Engineer: The target is a carrier domain-containing protein from Corynebacterium: MISPELASIIEEASGLEAEALTPDAKLRELGITSLSMIEIAVRAEDAFGVRLYDDVVYNLQTVGDLAAHIEAETDSPDGA

The starting design is a nanobody: QVQLQESGGGLVQSGGSLRLSCAASRNISDITLIGWYRQAPGNQRELVASIFSSGLTLYVDSVKGRFTISRDIAENTVYLQMNSLNPEDTAVYYCKGALYIRDELESYWGKGTQVTVSS

Backbone model:
């Protein structure tokens, strides 16, 4: 499952339900528009304190890819 | 569980090139995202480049045009080709793999390889 915060952002921007947001779910097949992706990216940047570049965001394929990308951007070596 | 092992670090003069390797203990096609990170002394570890299982790549601005991430699925290895190196690229470079186990994202880190760029 993707994080509840990310799921909420996607649901609010797209109208999709959380059950549709499996890691394998393809963003294009879910009908997430370019405008919705921009809104999702902007809100995710704010919520997670990350930077999501447009050229990457437009080319992500699945919900799981988006979640993994956000996690990669937030993964700082806080005490590792 | 995934094990990752970096290699290819070393000392290089400014303007030079190095290629880092990250060998994985499982099929890299099953790893959602493999990323290269670096940590210079006194700094936080930062993402440098990533490659998705789909083959999509991404880079941070400071390395675009100089670094290339790639993979060899048959060898279960991800590479980072680093060109036009400068002293600011000096760091320990880490490989990280993230994959879903029962829909939960799990991450695994290599132990790192030192890259030193002399002026």

How does it sit?

Analyst: All structures and binding effects here are computed, not measured. Numbering runs sequentially along each chain, with no antibody scheme. The nanobody lies along the target helix spanning G64 to D75. CDR1 touches the helix at A68, CDR2 covers the target's V56, N59, L60, D65 and H69, and CDR3 reaches from the target's E71 and D75 to M1 and P23. Framework residues Y37 and L47 meet the target's A72.

Engineer: Take Y100->F in CDR3. The tyrosine rests against the target's P23 and G64 and hydrogen-bonds to the G64 backbone. What happens?

Analyst: The mutant is a better predicted binder and becomes the best design so far. F100 keeps P23 and G64 and adds the target's I2, while the binder's T32 meets A68. This greasy spot seems to value the ring more than the hydroxyl.

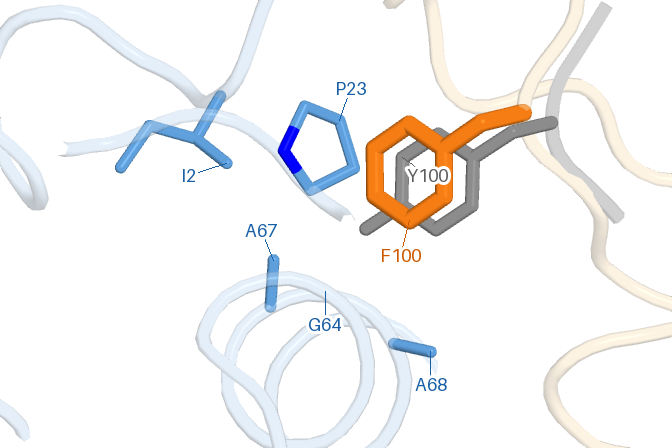
Y100->F near target I2, P23 and G64, with the old side chain gray, the new one orange and target residues blue. These views use one predicted model apiece and draw its polar contacts as dashes; the text counts only contacts that most of the models share.

Engineer: On that design, what about K96->R in CDR3? The lysine forms a salt bridge with the target's E71.

Analyst: That gives a poorer predicted binder, so lysine stays. Arginine bridges both E71 and D75, but the binder's L47 loses A72 and its S107 loses a hydrogen bond to E71. The bulkier charged group may displace its neighbours.

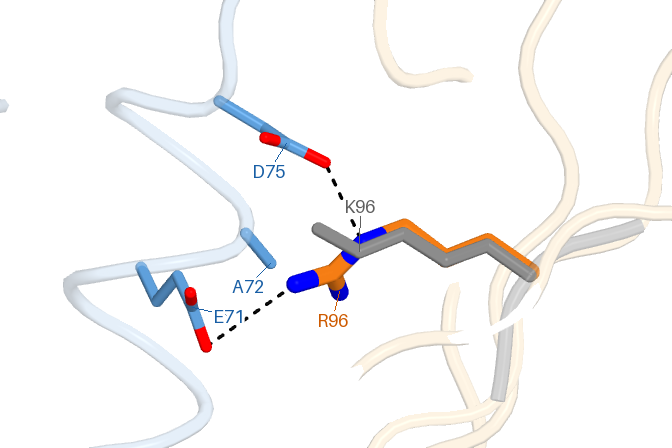
K96->R with target E71, A72 and D75.

Engineer: D103 in CDR3 touches the target's P23 and makes a backbone-to-backbone hydrogen bond with M1. And D103->I?

Analyst: It is a poorer predicted binder and is dropped. Isoleucine keeps the backbone bond and leans on M1 instead of P23. The contacts don't settle why, though a branched side chain may suit this loop badly.

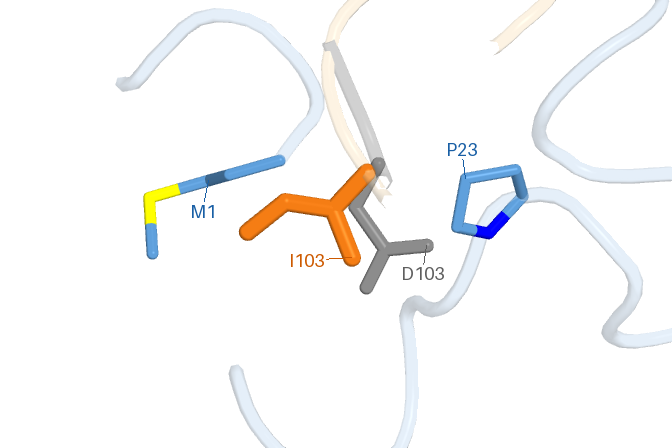
D103->I beside target M1 and P23.

Engineer: How does L105->N fare? This CDR3 leucine lies against the target's A68 and E71.

Analyst: The result is a far poorer predicted binder, so leucine stays. No reliable binding arrangement emerges. A polar amide is probably a weak substitute for the leucine covering A68.

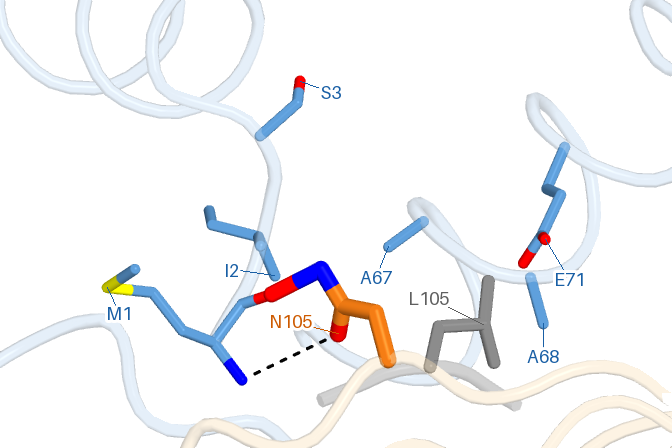
L105->N near target A67, A68 and E71.

Engineer: In CDR2, L58 contacts the target's V56 and H69. What does L58->W do?

Analyst: Predicted binding is about the same, and the change isn't kept. Tryptophan touches the same residues, and the binder's F52 gains V56. There seems to be room for bulk but no reward for it.

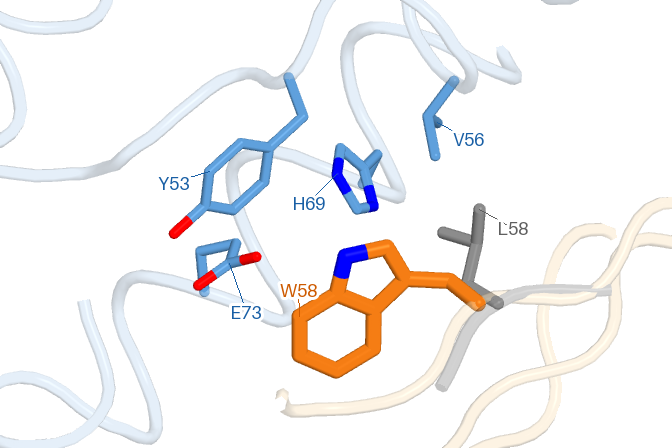
L58->W among target Y53, V56, H69 and E73.

Engineer: F52, also in CDR2, sits against the target's L60, D65 and H69. What about F52->R?

Analyst: Arginine makes a far poorer predicted binder and is discarded. The complex can't be placed with confidence. Although D65 offers an opposite charge, the patch likely needs a flat, nonpolar ring.

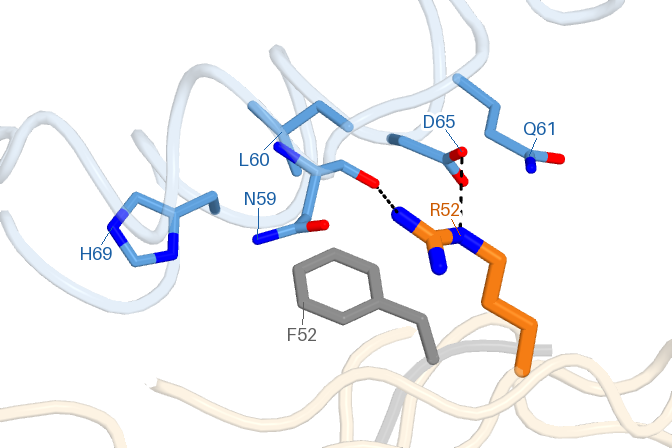
F52->R near target L60, D65 and H69.

Engineer: Back to the binder's L105, against the target's A68 and E71. How about L105->D?

Analyst: This mutant is a far poorer predicted binder, with no dependable placement, and leucine remains. Aspartate presumably gives up the cover over A68 while bringing negative charge near E71.

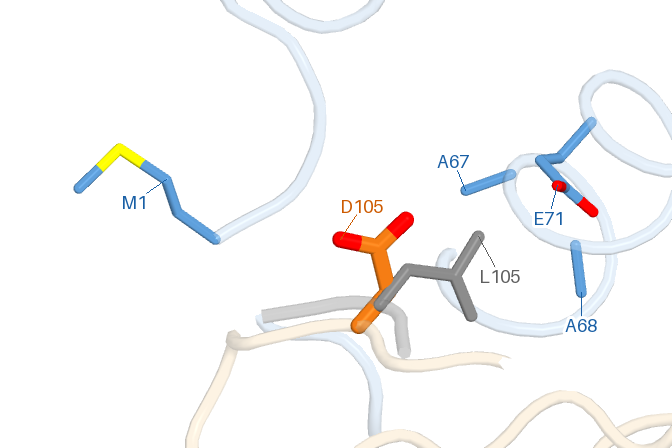
L105->D laid onto the earlier design's pose, with target A67, A68 and E71.

Engineer: L33 in CDR1 touches the target's A68. What comes of L33->Q?

Analyst: A poorer predicted binder, which is set aside. Glutamine only grazes A68 and A72. Their methyl groups offer an amide no hydrogen bond, so leucine is likely the more natural partner.

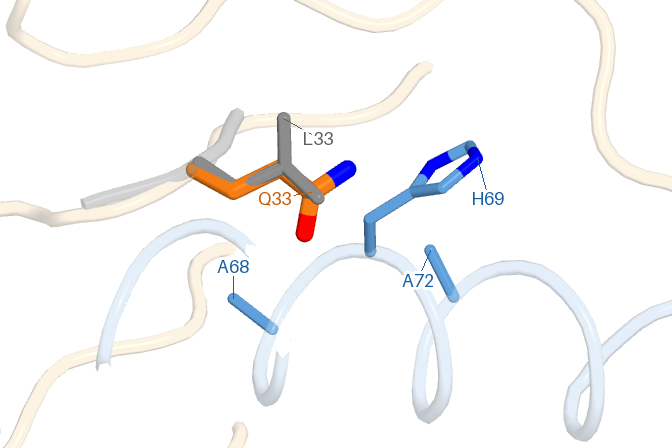
L33->Q facing target A68, H69 and A72.

Engineer: The binder's F100 lies against the target's I2, P23 and G64. What if it becomes valine, F100->V?

Analyst: The mutant is a far poorer predicted binder, so F100 stays. Its position on the target is uncertain. Valine is nonpolar but probably too short to span the site.

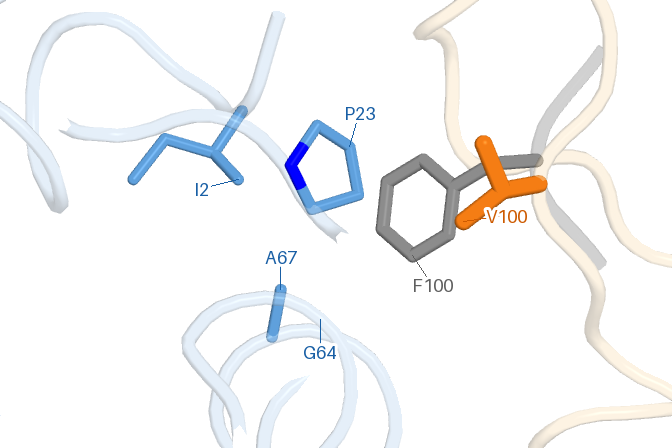
F100->V with target I2, P23, G64 and A67.

Engineer: And F100->H, replacing the same ring over those same target residues?

Analyst: It too is a far poorer predicted binder and goes no further. No trustworthy complex is found. Histidine is smaller and more polar than phenylalanine or tyrosine, suggesting that the site needs a large hydrophobic ring.

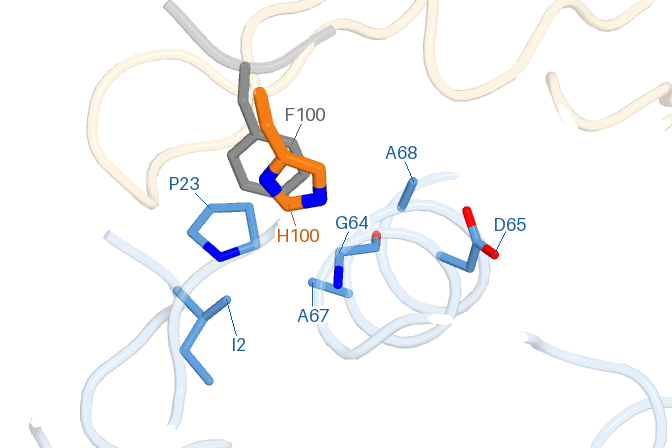
F100->H laid onto the earlier design's pose, near target I2, P23 and G64.

Engineer: A98 in CDR3 has no consistent contact with the target. What does A98->I do?

Analyst: It yields a better predicted binder, now the best design so far, together with F100. I98 reaches the target's A68, E71 and A72. The binder's L33 gains A72 and W109 gains D75, while L105 leaves A68 and S107 loses its bond to E71. Isoleucine probably fills a gap over the helix's small alanines.

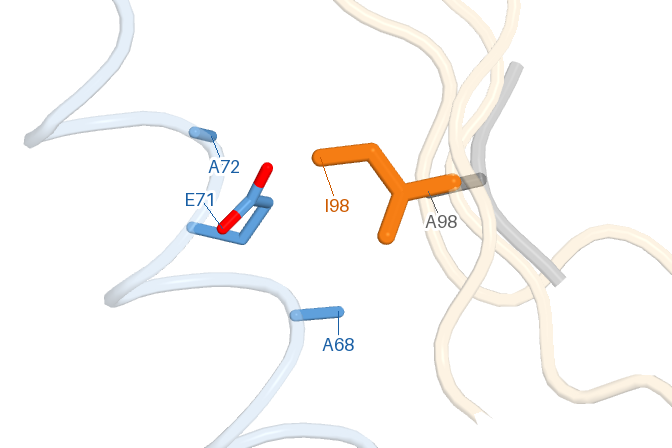
A98->I facing target A68, E71 and A72.

Engineer: On that background, the binder's D103 still touches the target's P23 and bonds to the M1 backbone. What about D103->G?

Analyst: It is neither a better nor a poorer predicted binder, so aspartate stays. The backbone bond survives without the P23 contact. The binder's L105 gains A67 and S107 regains E71, while K96 and W109 lose D75. Losing P23 therefore seems unlikely to explain the isoleucine result by itself.

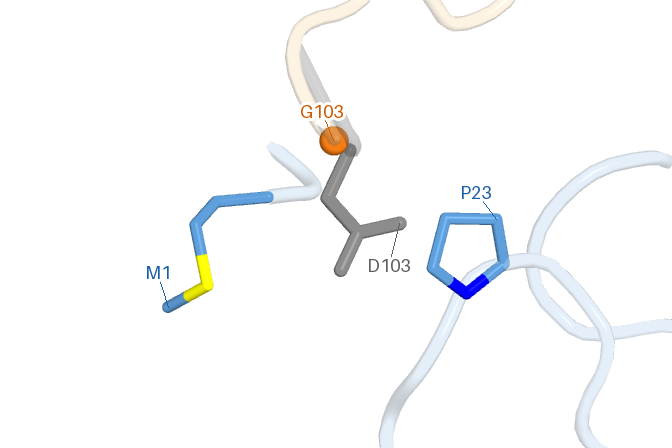
D103->G beside target M1 and P23.

Engineer: The binder's L58 now touches only the target's V56. How does L58->N turn out?

Analyst: This is a better predicted binder and becomes the best design so far, joining I98 and F100. Asparagine keeps V56 and hydrogen-bonds to the target's E73. The binder's F52 gains V56, and W109 loses D75. Tryptophan also brought F52 to V56 without benefit, so the new hydrogen bond is the likelier cause.

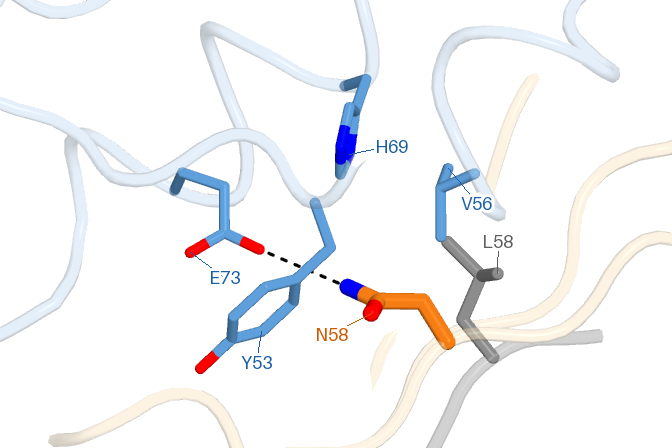
L58->N among target Y53, V56, H69 and E73.

Engineer: With the binder's F52 now covering the target's V56, L60, D65 and H69, what does F52->V give?

Analyst: A far poorer predicted binder, so the ring stays. Valine holds only H69. The binder's L33 also picks up H69, but N58 loses its bond to E73. A small nonpolar group apparently can't cover this broad patch.

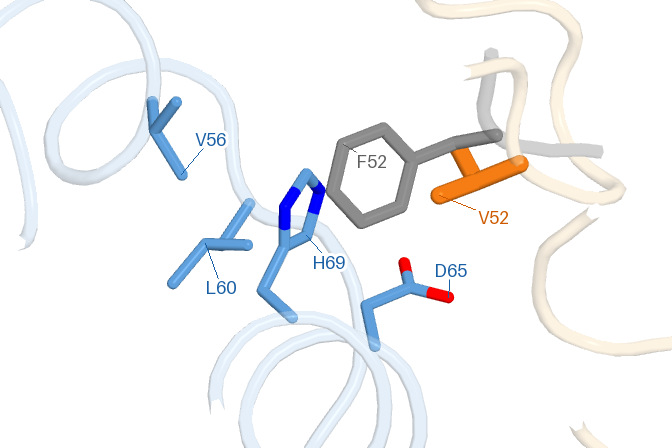
F52->V with target V56, L60, D65 and H69.

Engineer: L56 in CDR2 rests on the target's V56 and N59. What about L56->E?

Analyst: Glutamate makes a poorer predicted binder and isn't kept. It just brushes N59. The binder's L105 gains A67, but L47 loses A72, F52 loses V56 and N58 loses its E73 bond. Charge beside the nonpolar V56 may loosen this whole side.

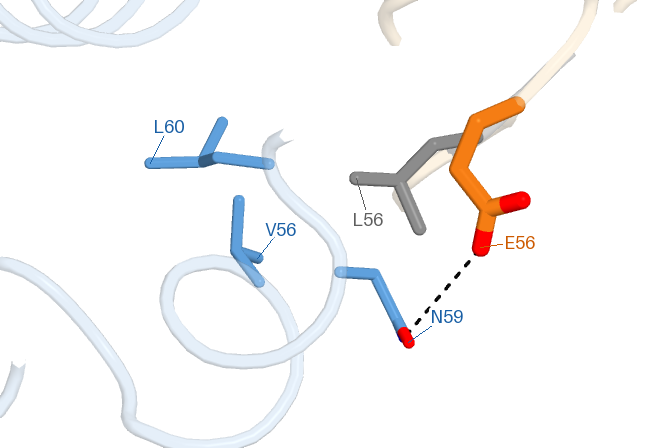
L56->E near target V56, N59 and L60.

Engineer: The binder's L105 now contacts only the target's E71. And L105->T?

Analyst: The mutant is an equally good predicted binder, and leucine is retained. Threonine skims the target's M1, and the binder's F100 loses I2. With I98 covering A68, position 105 may matter less than before. Asparagine and aspartate were tried without I98, however, so the side chain itself could also explain the difference.

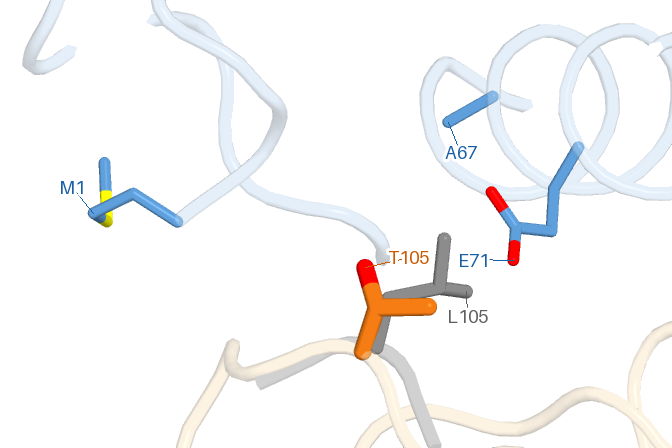
L105->T with target M1, A67 and E71.

Engineer: What about D103->G with N58 in place? The binder's aspartate still meets the target's P23 and the M1 backbone.

Analyst: Predicted binding is essentially unchanged, and D103 stays. Glycine keeps the bond to M1 and gives up P23. That bond needs no side chain, which probably explains the tolerance.

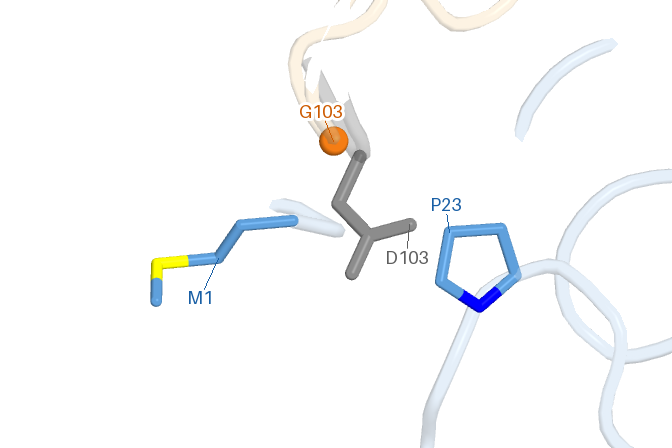
D103->G in the N58 design, beside target M1 and P23.

Engineer: And F52->P, where the binder's ring spans the target's V56, L60, D65 and H69?

Analyst: Proline gives a far poorer predicted binder and is rejected. It makes no lasting contact, and the binder's L47 loses A72. It likely lacks the reach and may also distort the CDR2 backbone.

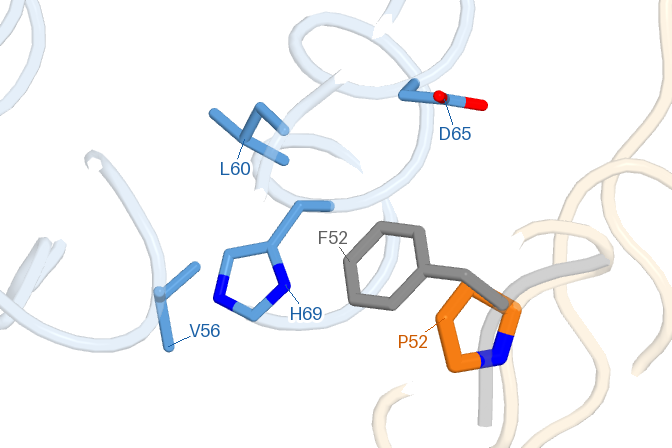
F52->P with target V56, L60, D65 and H69.

Engineer: Which design is best overall?

Analyst: The one carrying L58->N/A98->I/Y100->F. It is a far better predicted binder than the start, and its interface is modelled with confidence. Its sequence is: QVQLQESGGGLVQSGGSLRLSCAASRNISDITLIGWYRQAPGNQRELVASIFSSGLTNYVDSVKGRFTISRDIAENTVYLQMNSLNPEDTAVYYCKGILFIRDELESYWGKGTQVTVSS

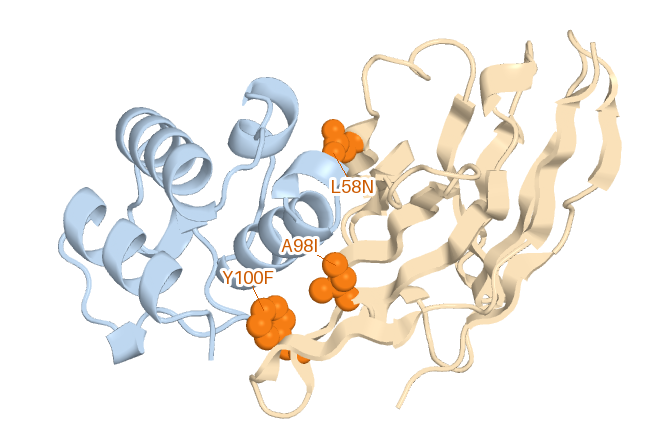
The final complex, with the target pale blue, the binder pale orange and side chains that differ from the start as orange spheres.

Engineer: So what does this target want from a binder?

Analyst: The predictions favor nonpolar cover over the target helix's A68 and A72, supplied by the binder's L33 and I98, with a phenylalanine on either side. F52 spans the target's V56, L60, D65 and H69, and F100 spans I2, P23 and G64. The binder's L56 suits the target's V56 and N59. Polar groups are favored where they have a partner: the binder's N58 with the target's E73, and K96 with E71 and D75. Binder position 103 bonds through its backbone and accepts aspartate or glycine, while 105 accepts leucine or, in the design with N58 and I98, threonine.

The predictions argue against shrinking either ring or swapping it for a polar side chain. They also disfavor glutamine at binder position 33, glutamate at 56, arginine at 96, isoleucine at 103, and asparagine or aspartate at 105, at least where that residue covers the target's A68.